Mutations in an antibody Fv modeled against the molybdopterin synthase sulfur carrier subunit

Target sequence: MQINVIFFGVLSDVVGKNMLTIQDTDNMTDLKRKLITNYPDLIDYTYRMAVNQQMVEDNHRLFDNDIVAIMPPFAGG

Starting Fv, numbered sequentially along each chain: VH: EVQLVQSGAEVKKPGSSVKVSCKASGYDFTKQFMHWVRQAPGQSLEWIGYIVPKDSRTDYNQKFKNRATLTVDNPTNTAYMELSSLRSEDTAFYYCVNDVNYKEYWGQGTLVTVSS VL: DIQLTQSPSTLSASVGDRVTITCRASESKDEYSYTIRTWFQQKPGKAPKLLMYATNYLQSGVPSRFSGSGSGTEFTLTISSLQPDDFATYYCQQISQDGSSFGQGTKVEVK

The two are predicted to dock like this:
Amino acid sequence: MQINVIFFGVLSDVVGKNMLTIQDTDNMTDLKRKLITNYPDLIDYTYRMAVNQQMVEDNHRLFDNDIVAIMPPFAGG
Amino acid sequence: EVQLVQSGAEVKKPGSSVKVSCKASGYDFTKQFMHWVRQAPGQSLEWIGYIVPKDSRTDYNQKFKNRATLTVDNPTNTAYMELSSLRSEDTAFYYCVNDVNYKEYWGQGTLVTVSS
Amino acid sequence: DIQLTQSPSTLSASVGDRVTITCRASESKDEYSYTIRTWFQQKPGKAPKLLMYATNYLQSGVPSRFSGSGSGTEFTLTISSLQPDDFATYYCQQISQDGSSFGQGTKVEVK
């Protein structure tokens, strides 16, 4: 199972890239854990997560090729 | 309680520069990015850029990239926005804005007037 | 770059009316683009207030009479029953990895 992650605004600078792919995850809690493990600087910031352009909760189920956007709470480019 | 308090209004001549300050309190200044946004009177909003206080990383709207400079002074919890080569079109309210615990906070705005 | 056009520019309404504000992007994003659509409310002499995020997600403290929808090149903000506190100017925003744009604003005023 493959999930596409896109970083918006300031968070792309924190991670050092605009996009990446995460394997073997099927829910937002596990995705979030893998992101923090690989990019620990994210733990110091607040951010919101959307799946396929809609806001979701931590236990949201993920499906193959879903697009997850990681963005600051304040919307800016 | 989170507060963002900006410096006072300024009147500037074309070709000069302005530096607006934004003093933050009520949260850990180094943990949140500081954004700058402007709004010309009666017009819409424009995003200028942000700064990461922890390490002073910045990103700018391409429109402002060559004229705007964002800085911080971490000991005083103060962010600064400098805009150079001012022209009449730069007349606007300039706001600092952040988000703390999923709640946005705006400075009170600083009117910069550029007149010949 | 993508321009956003709001309609109407000014809307006269009475308390209790259903109000709809439309934001239209100048071009459609292709199937690989990702956009976030946001609404702000602003009252005279005040800073803007983030009202709605990601098309239809209300910010904390925003009344449920506000709702949003949209697809393709259009998205809307709807107030199901206008209240006195809702007379304000509303701005749409669209954010992509390539940048962000704001609409020109819609003033909702007393009829």

All structures here were computed rather than measured, so every effect on binding is a prediction.

Mutant 1. Our model estimated that light-chain Y34V, in CDR-L1, did not change binding. The tyrosine had packed against target I6, Q53 and I67. Valine kept I6 and I67 and exchanged Q53 for F8. A small aliphatic side chain apparently served this largely hydrophobic patch as well as the aromatic ring did. The starting design remained the baseline.

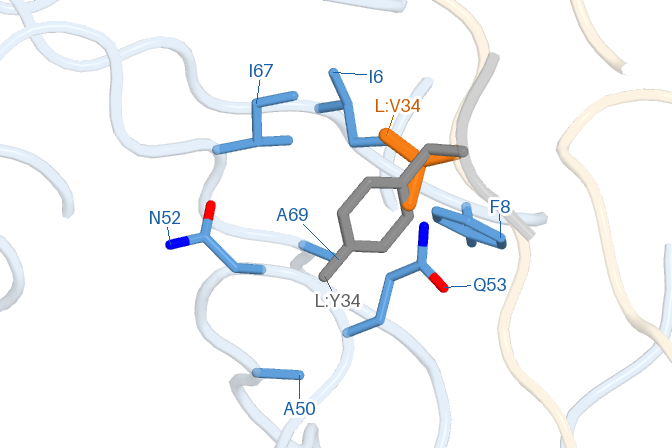
Light-chain Y34V near target I6, F8, Q53 and I67, with the old side chain in gray, the new one in orange and target residues in blue. Only one of the repeated predictions is pictured each time, with dashes for its possible hydrogen bonds; the description keeps to bonds found in a majority of the models.

Mutant 2. With light-chain T35W, also in CDR-L1, predicted affinity held steady. Threonine had only grazed target Q53, and the much larger tryptophan did no more. The indole seemed to find no surface to bury against, and the mutation was not kept.

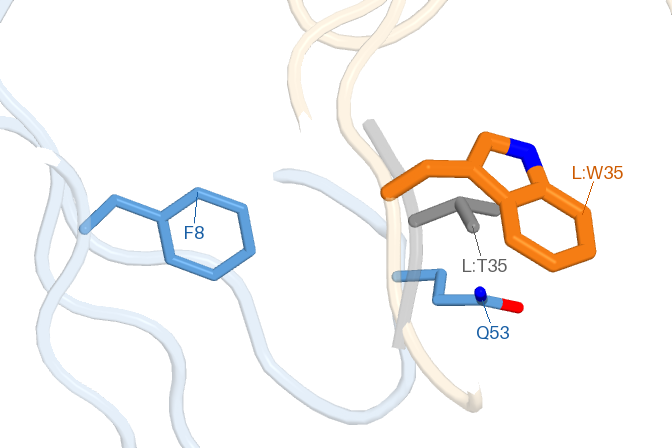
Light-chain T35W, shown with target F8 and Q53.

Mutant 3. After heavy-chain Q32E, in CDR-H1, the Fv was predicted to hold the target far more tightly than the baseline did. Glutamine and glutamate both made only marginal contact with target T46, so direct contacts did not explain the gain. Elsewhere, heavy-chain H35 gained a hydrogen bond to the backbone of target P73, and heavy-chain R57 packed against target Y45. Heavy-chain F33 lost target Y45, heavy-chain V37 lost target F74, and light-chain Y53 lost target R48. The new charge may have acted indirectly, by changing how the loop settled on the target. This mutant became the baseline.

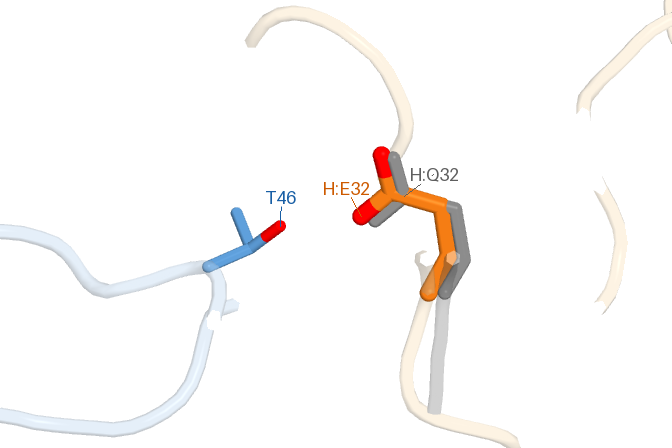
Heavy-chain Q32E beside target T46, with the old binder laid onto the new pose.

Mutant 4. Heavy-chain H35F with light-chain Y34M, Y53D and I95V yielded a looser predicted binder. Heavy-chain F35 packed against target P72 and F74 but could not make the histidine's hydrogen bond to the P73 backbone. Light-chain M34 left target I6, kept I67 and reached N52, Q53 and A69. In the light-chain framework, D53 formed a salt bridge with target R48 and kept M55, but gave up the tyrosine's packing on M71. Light-chain V95, in CDR-L3, retained target F8 and A75 and lost G76. The new salt bridge may have been too little to offset the lost hydrogen bond and packing, although no single mutation could be blamed. None was retained.

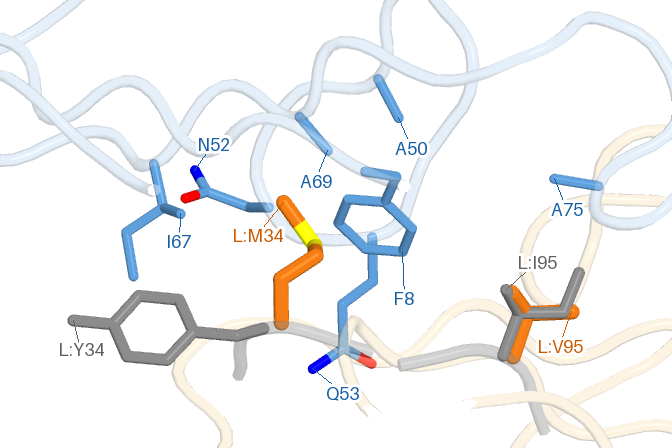
Light-chain Y34M and I95V among target F8, N52, Q53, I67, A69 and A75.

Mutant 5. With heavy-chain F33I and light-chain A54G, T55D and S96Q, predicted affinity sank far below the baseline. Heavy-chain F33, in CDR-H1, had lain against target V10, P72 and P73, whereas isoleucine contacted V10 and Y45 and left both prolines. In CDR-L2, G54 lost the alanine's packing on target Q54 and M55, and D55 lost the threonine's hydrogen bond to the target Q53 backbone. Light-chain position 96 stayed peripheral. Hydrogen bonds from heavy-chain K31, H35 and Y50 to target T46, P73 and V10, respectively, also disappeared, although others formed. Both chains thus gave up close contacts, which plausibly accounted for the drop, and the baseline was unchanged.

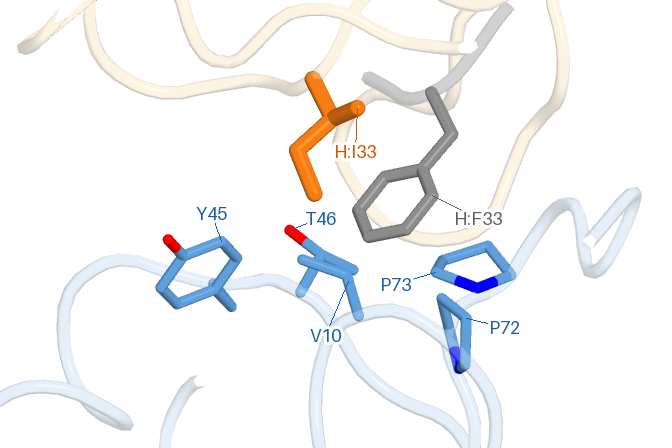
Heavy-chain F33I with target V10, Y45, T46, P72 and P73.

Mutant 6. Checked in silico, the light-chain framework mutation Y53F looked neutral. Phenylalanine packed against target M55 and M71 just as tyrosine had. Aromatic rings pair well with methionine side chains, and the hydroxyl appeared dispensable. The baseline kept its tyrosine.

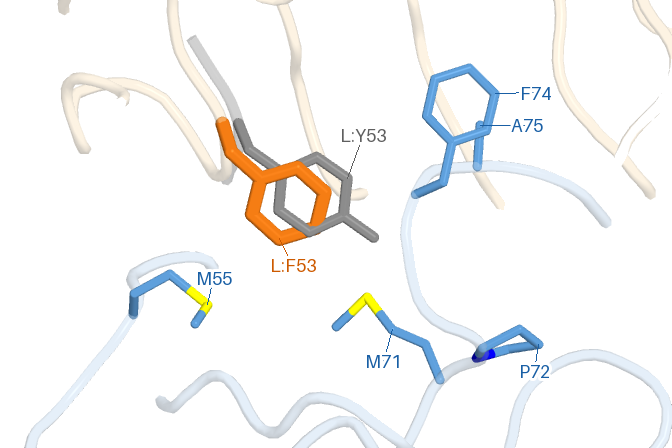
Light-chain Y53F near target M55 and M71.

Mutant 7. The model estimated that light-chain Y57L, in CDR-L2, diminished binding. Both side chains packed against target M55, and light-chain Y34 even gained a hydrogen bond to the backbone of target A50, so the contacts did not account for the loss. A flat ring may simply have covered the methionine better than leucine could. The mutation was dropped.

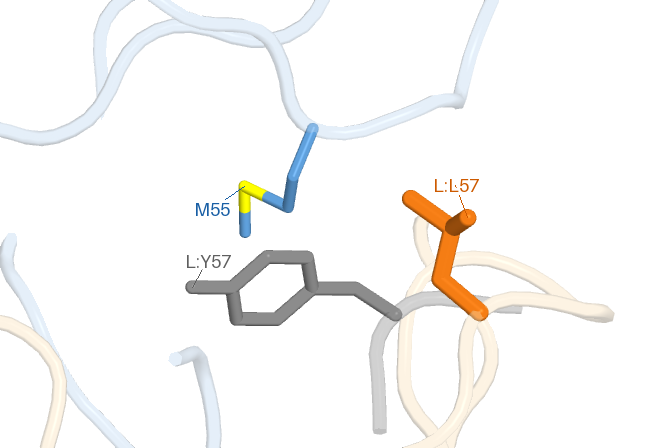
Light-chain Y57L next to target M55.

Mutant 8. When the Fv carried heavy-chain F33M and Y102T together with light-chain S33D and S100F, its predicted affinity fell. Heavy-chain M33 kept target P72 and P73 but lost V10. In CDR-H3, Y102 had packed against target R48, which the shorter threonine hardly reached. Light-chain position 33 made no stable contact as either residue. Light-chain F100, in CDR-L3, gained packing on target F74, as did heavy-chain V37, while heavy-chain V97 and W106 lost it. Removing the heavy-chain aromatic rings may have cost more than the new ring returned, but the effects were not separable. The baseline stood.

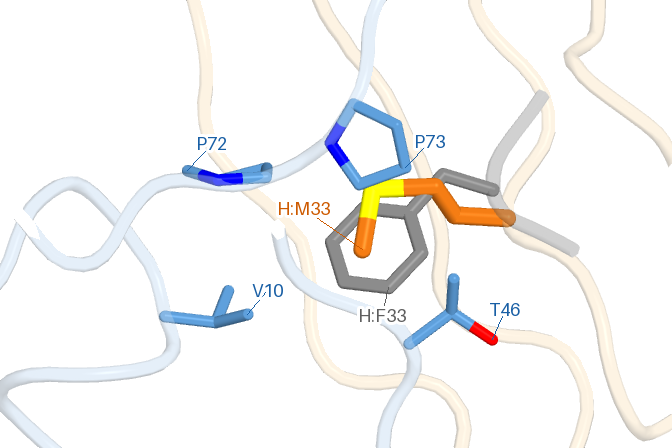
Heavy-chain F33M with target V10, T46, P72 and P73.

Mutant 9. After light-chain I95T, the Fv was expected to bind about as tightly as the baseline. Isoleucine had packed against target F8, A75 and G76. Threonine kept F8 and hydrogen-bonded to the A75 backbone, while light-chain T38 picked up packing on A75. The polar contact apparently compensated for the smaller hydrophobic surface. The mutation was not adopted at this step.

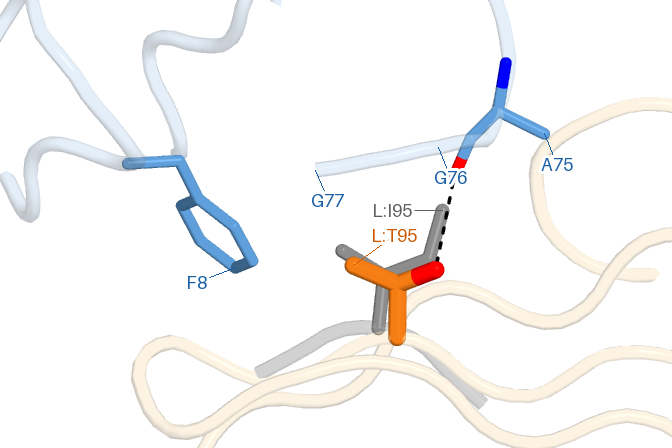
Light-chain I95T with target F8, A75, G76 and G77.

Mutant 10. Heavy-chain F33Q yielded a far looser predicted binder. Where phenylalanine had packed against target V10, P72 and P73, glutamine only brushed V10 and P72. As in mutant 5, the hydrogen bonds from heavy-chain K31 to target T46 and from heavy-chain H35 to target P73 were lost. New bonds from heavy-chain E32 to target T46 and heavy-chain Y102 to the target Y47 backbone did not rescue the design. This single mutation suggested that the valine and prolines needed a broad nonpolar face, consistent with the declines of the mutants containing F33I and F33M. Phenylalanine was retained.

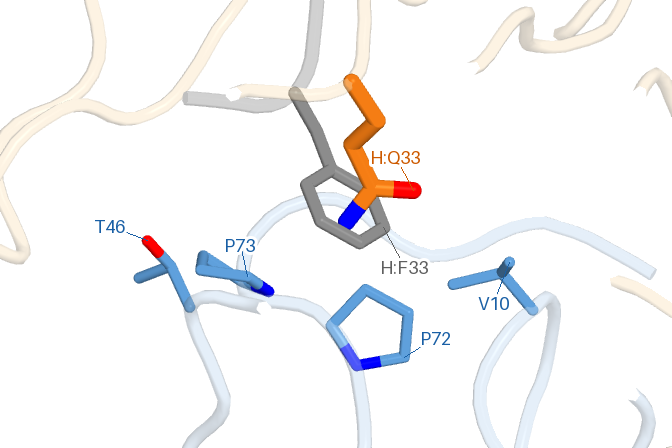
Heavy-chain F33Q with target V10, T46, P72 and P73.

Mutant 11. With heavy-chain N101D and light-chain Y34V, I95T and S100L, predicted affinity rose above the baseline. Heavy-chain position 101, in CDR-H3, remained at the fringe of target R48, although aspartate placed a complementary charge nearby. Light-chain V34 packed against target Q53, I67 and A69, and light-chain T95 against F8 alone. Light-chain L100 reached target F74, where serine had made no stable contact. Heavy-chain V37 also regained F74, while heavy-chain V97 lost it. Because Y34V and I95T had each been neutral, the added charge and the leucine were plausible contributors. Neither was tested alone, however, and reaching F74 from the same position had not sufficed in mutant 8. All four mutations entered the baseline.

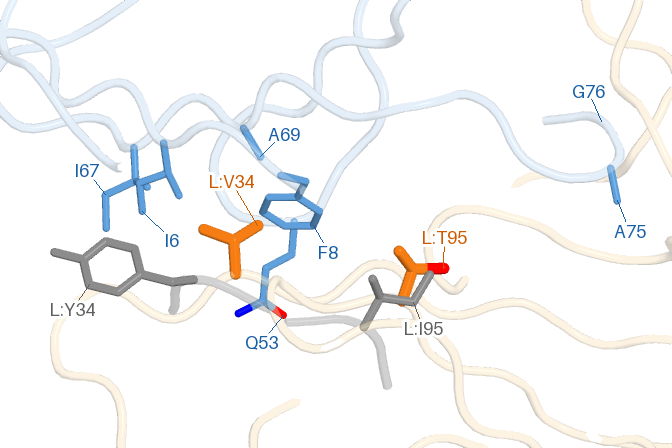
Light-chain Y34V and I95T with target I6, F8, Q53, I67, A69 and A75.

Mutant 12. Evaluated computationally, heavy-chain Y50R and V52Y with light-chain Y32S and Y57L looked like a large downgrade. The mutant could not be placed reliably on the target, so its new contacts were unknown. In the baseline's CDR-H2, Y50 had packed against target V10 and P72 and hydrogen-bonded to the V10 backbone, and V52 had packed against target Y45. Light-chain Y32 had contacted target M19 and I67, and light-chain Y57 had just touched target Q54. A charge at the nonpolar patch or extra bulk beside Y45 could have disrupted the fit, and Y57L had already been unfavorable alone. The set was discarded.

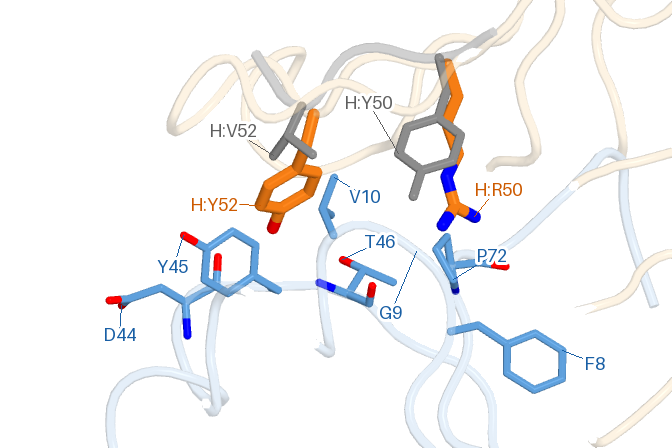
Heavy-chain Y50R and V52Y near target V10, Y45 and P72, with the mutant laid onto the earlier design's pose.

Mutant 13. Our model estimated that light-chain R37L, in CDR-L1, boosted binding. Neither arginine nor leucine made stable contact with the target, so the effect was presumably indirect. Neighboring light-chain I36 gained packing on target F8 and A69, and light-chain Y53 on target G76. Light-chain Y32 lost target I67, light-chain V34 lost target A69, and heavy-chain R57 lost target V14. Replacing the long charged side chain may have reseated the loop. This mutant became the baseline.

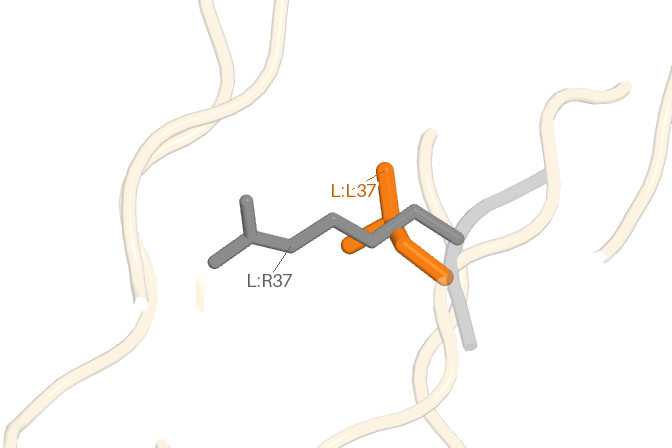
Light-chain R37L, with no target residue close enough to be drawn.

Mutant 14. Light-chain Y32V, in CDR-L1, left predicted affinity level. Valine packed against target M19 as tyrosine had, suggesting that a small hydrophobic group was enough here. Light-chain Q97 lost its hydrogen bonds to the backbones of target F7 and N18 without an evident net penalty. The mutation was not carried forward.

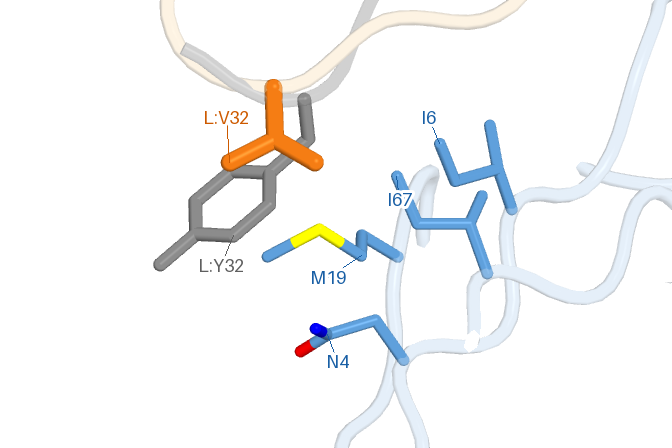
Light-chain Y32V with target N4, I6, M19 and I67.

Mutant 15. After heavy-chain V97F, at the base of CDR-H3, the Fv was predicted to hold the target more loosely. Valine had packed against target A75, and phenylalanine contacted both F74 and A75. Heavy-chain D99 and Y102 also gained contacts with the target's C-terminal tail, but heavy-chain V37 lost F74 and heavy-chain E104 lost A75. The larger ring may have crowded the pocket and displaced the tail. Valine was retained.

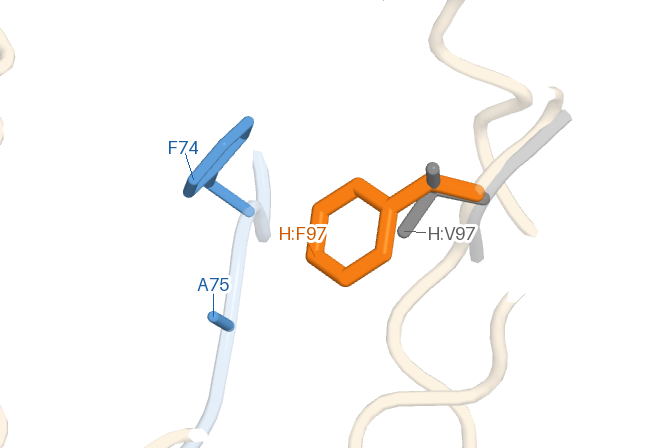
Heavy-chain V97F beside target F74 and A75.

Mutant 13 was the best design overall, with a confidently modeled interface and far better predicted binding than the starting Fv. It carried heavy-chain Q32E and N101D and light-chain Y34V, R37L, I95T and S100L.

Final sequence: VH: EVQLVQSGAEVKKPGSSVKVSCKASGYDFTKEFMHWVRQAPGQSLEWIGYIVPKDSRTDYNQKFKNRATLTVDNPTNTAYMELSSLRSEDTAFYYCVNDVDYKEYWGQGTLVTVSS VL: DIQLTQSPSTLSASVGDRVTITCRASESKDEYSVTILTWFQQKPGKAPKLLMYATNYLQSGVPSRFSGSGSGTEFTLTISSLQPDDFATYYCQQTSQDGLSFGQGTKVEVK

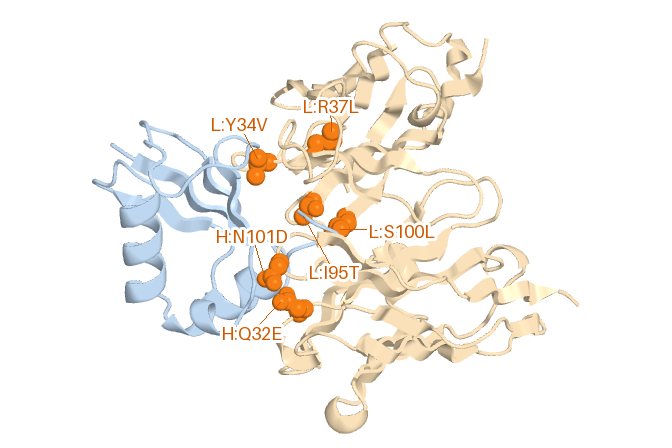
The whole final complex, with the target in pale blue, the binder in pale orange and side chains that differ from the start as orange spheres.

Overall, the predictions favored a binder that enclosed the target's C-terminal tail between its two chains. Target F74 sat among heavy-chain H35 and V37 and light-chain F40, Q93, L100 and F102, with heavy-chain H35 also hydrogen-bonded to the target P73 backbone. Target V10 and its neighboring prolines were best served by aromatic side chains at heavy-chain 33 and 50, with the firmest evidence for F33. Polar contacts flanked this core, including salt bridges from heavy-chain K54 to target D44 and from heavy-chain D99 to target R48.

On the light chain, the predictions favored aromatic rings at 53 and 57 against target M55, whereas valine at 32 or 34 and threonine at 95 sufficed for the patch around target F8, M19 and I67. Glutamate at heavy-chain 32 and leucine at light-chain 37 were favored despite little or no direct contact. The clearest changes to avoid were a polar residue in place of heavy-chain F33, a bulky ring at heavy-chain 97 and leucine in place of light-chain Y57.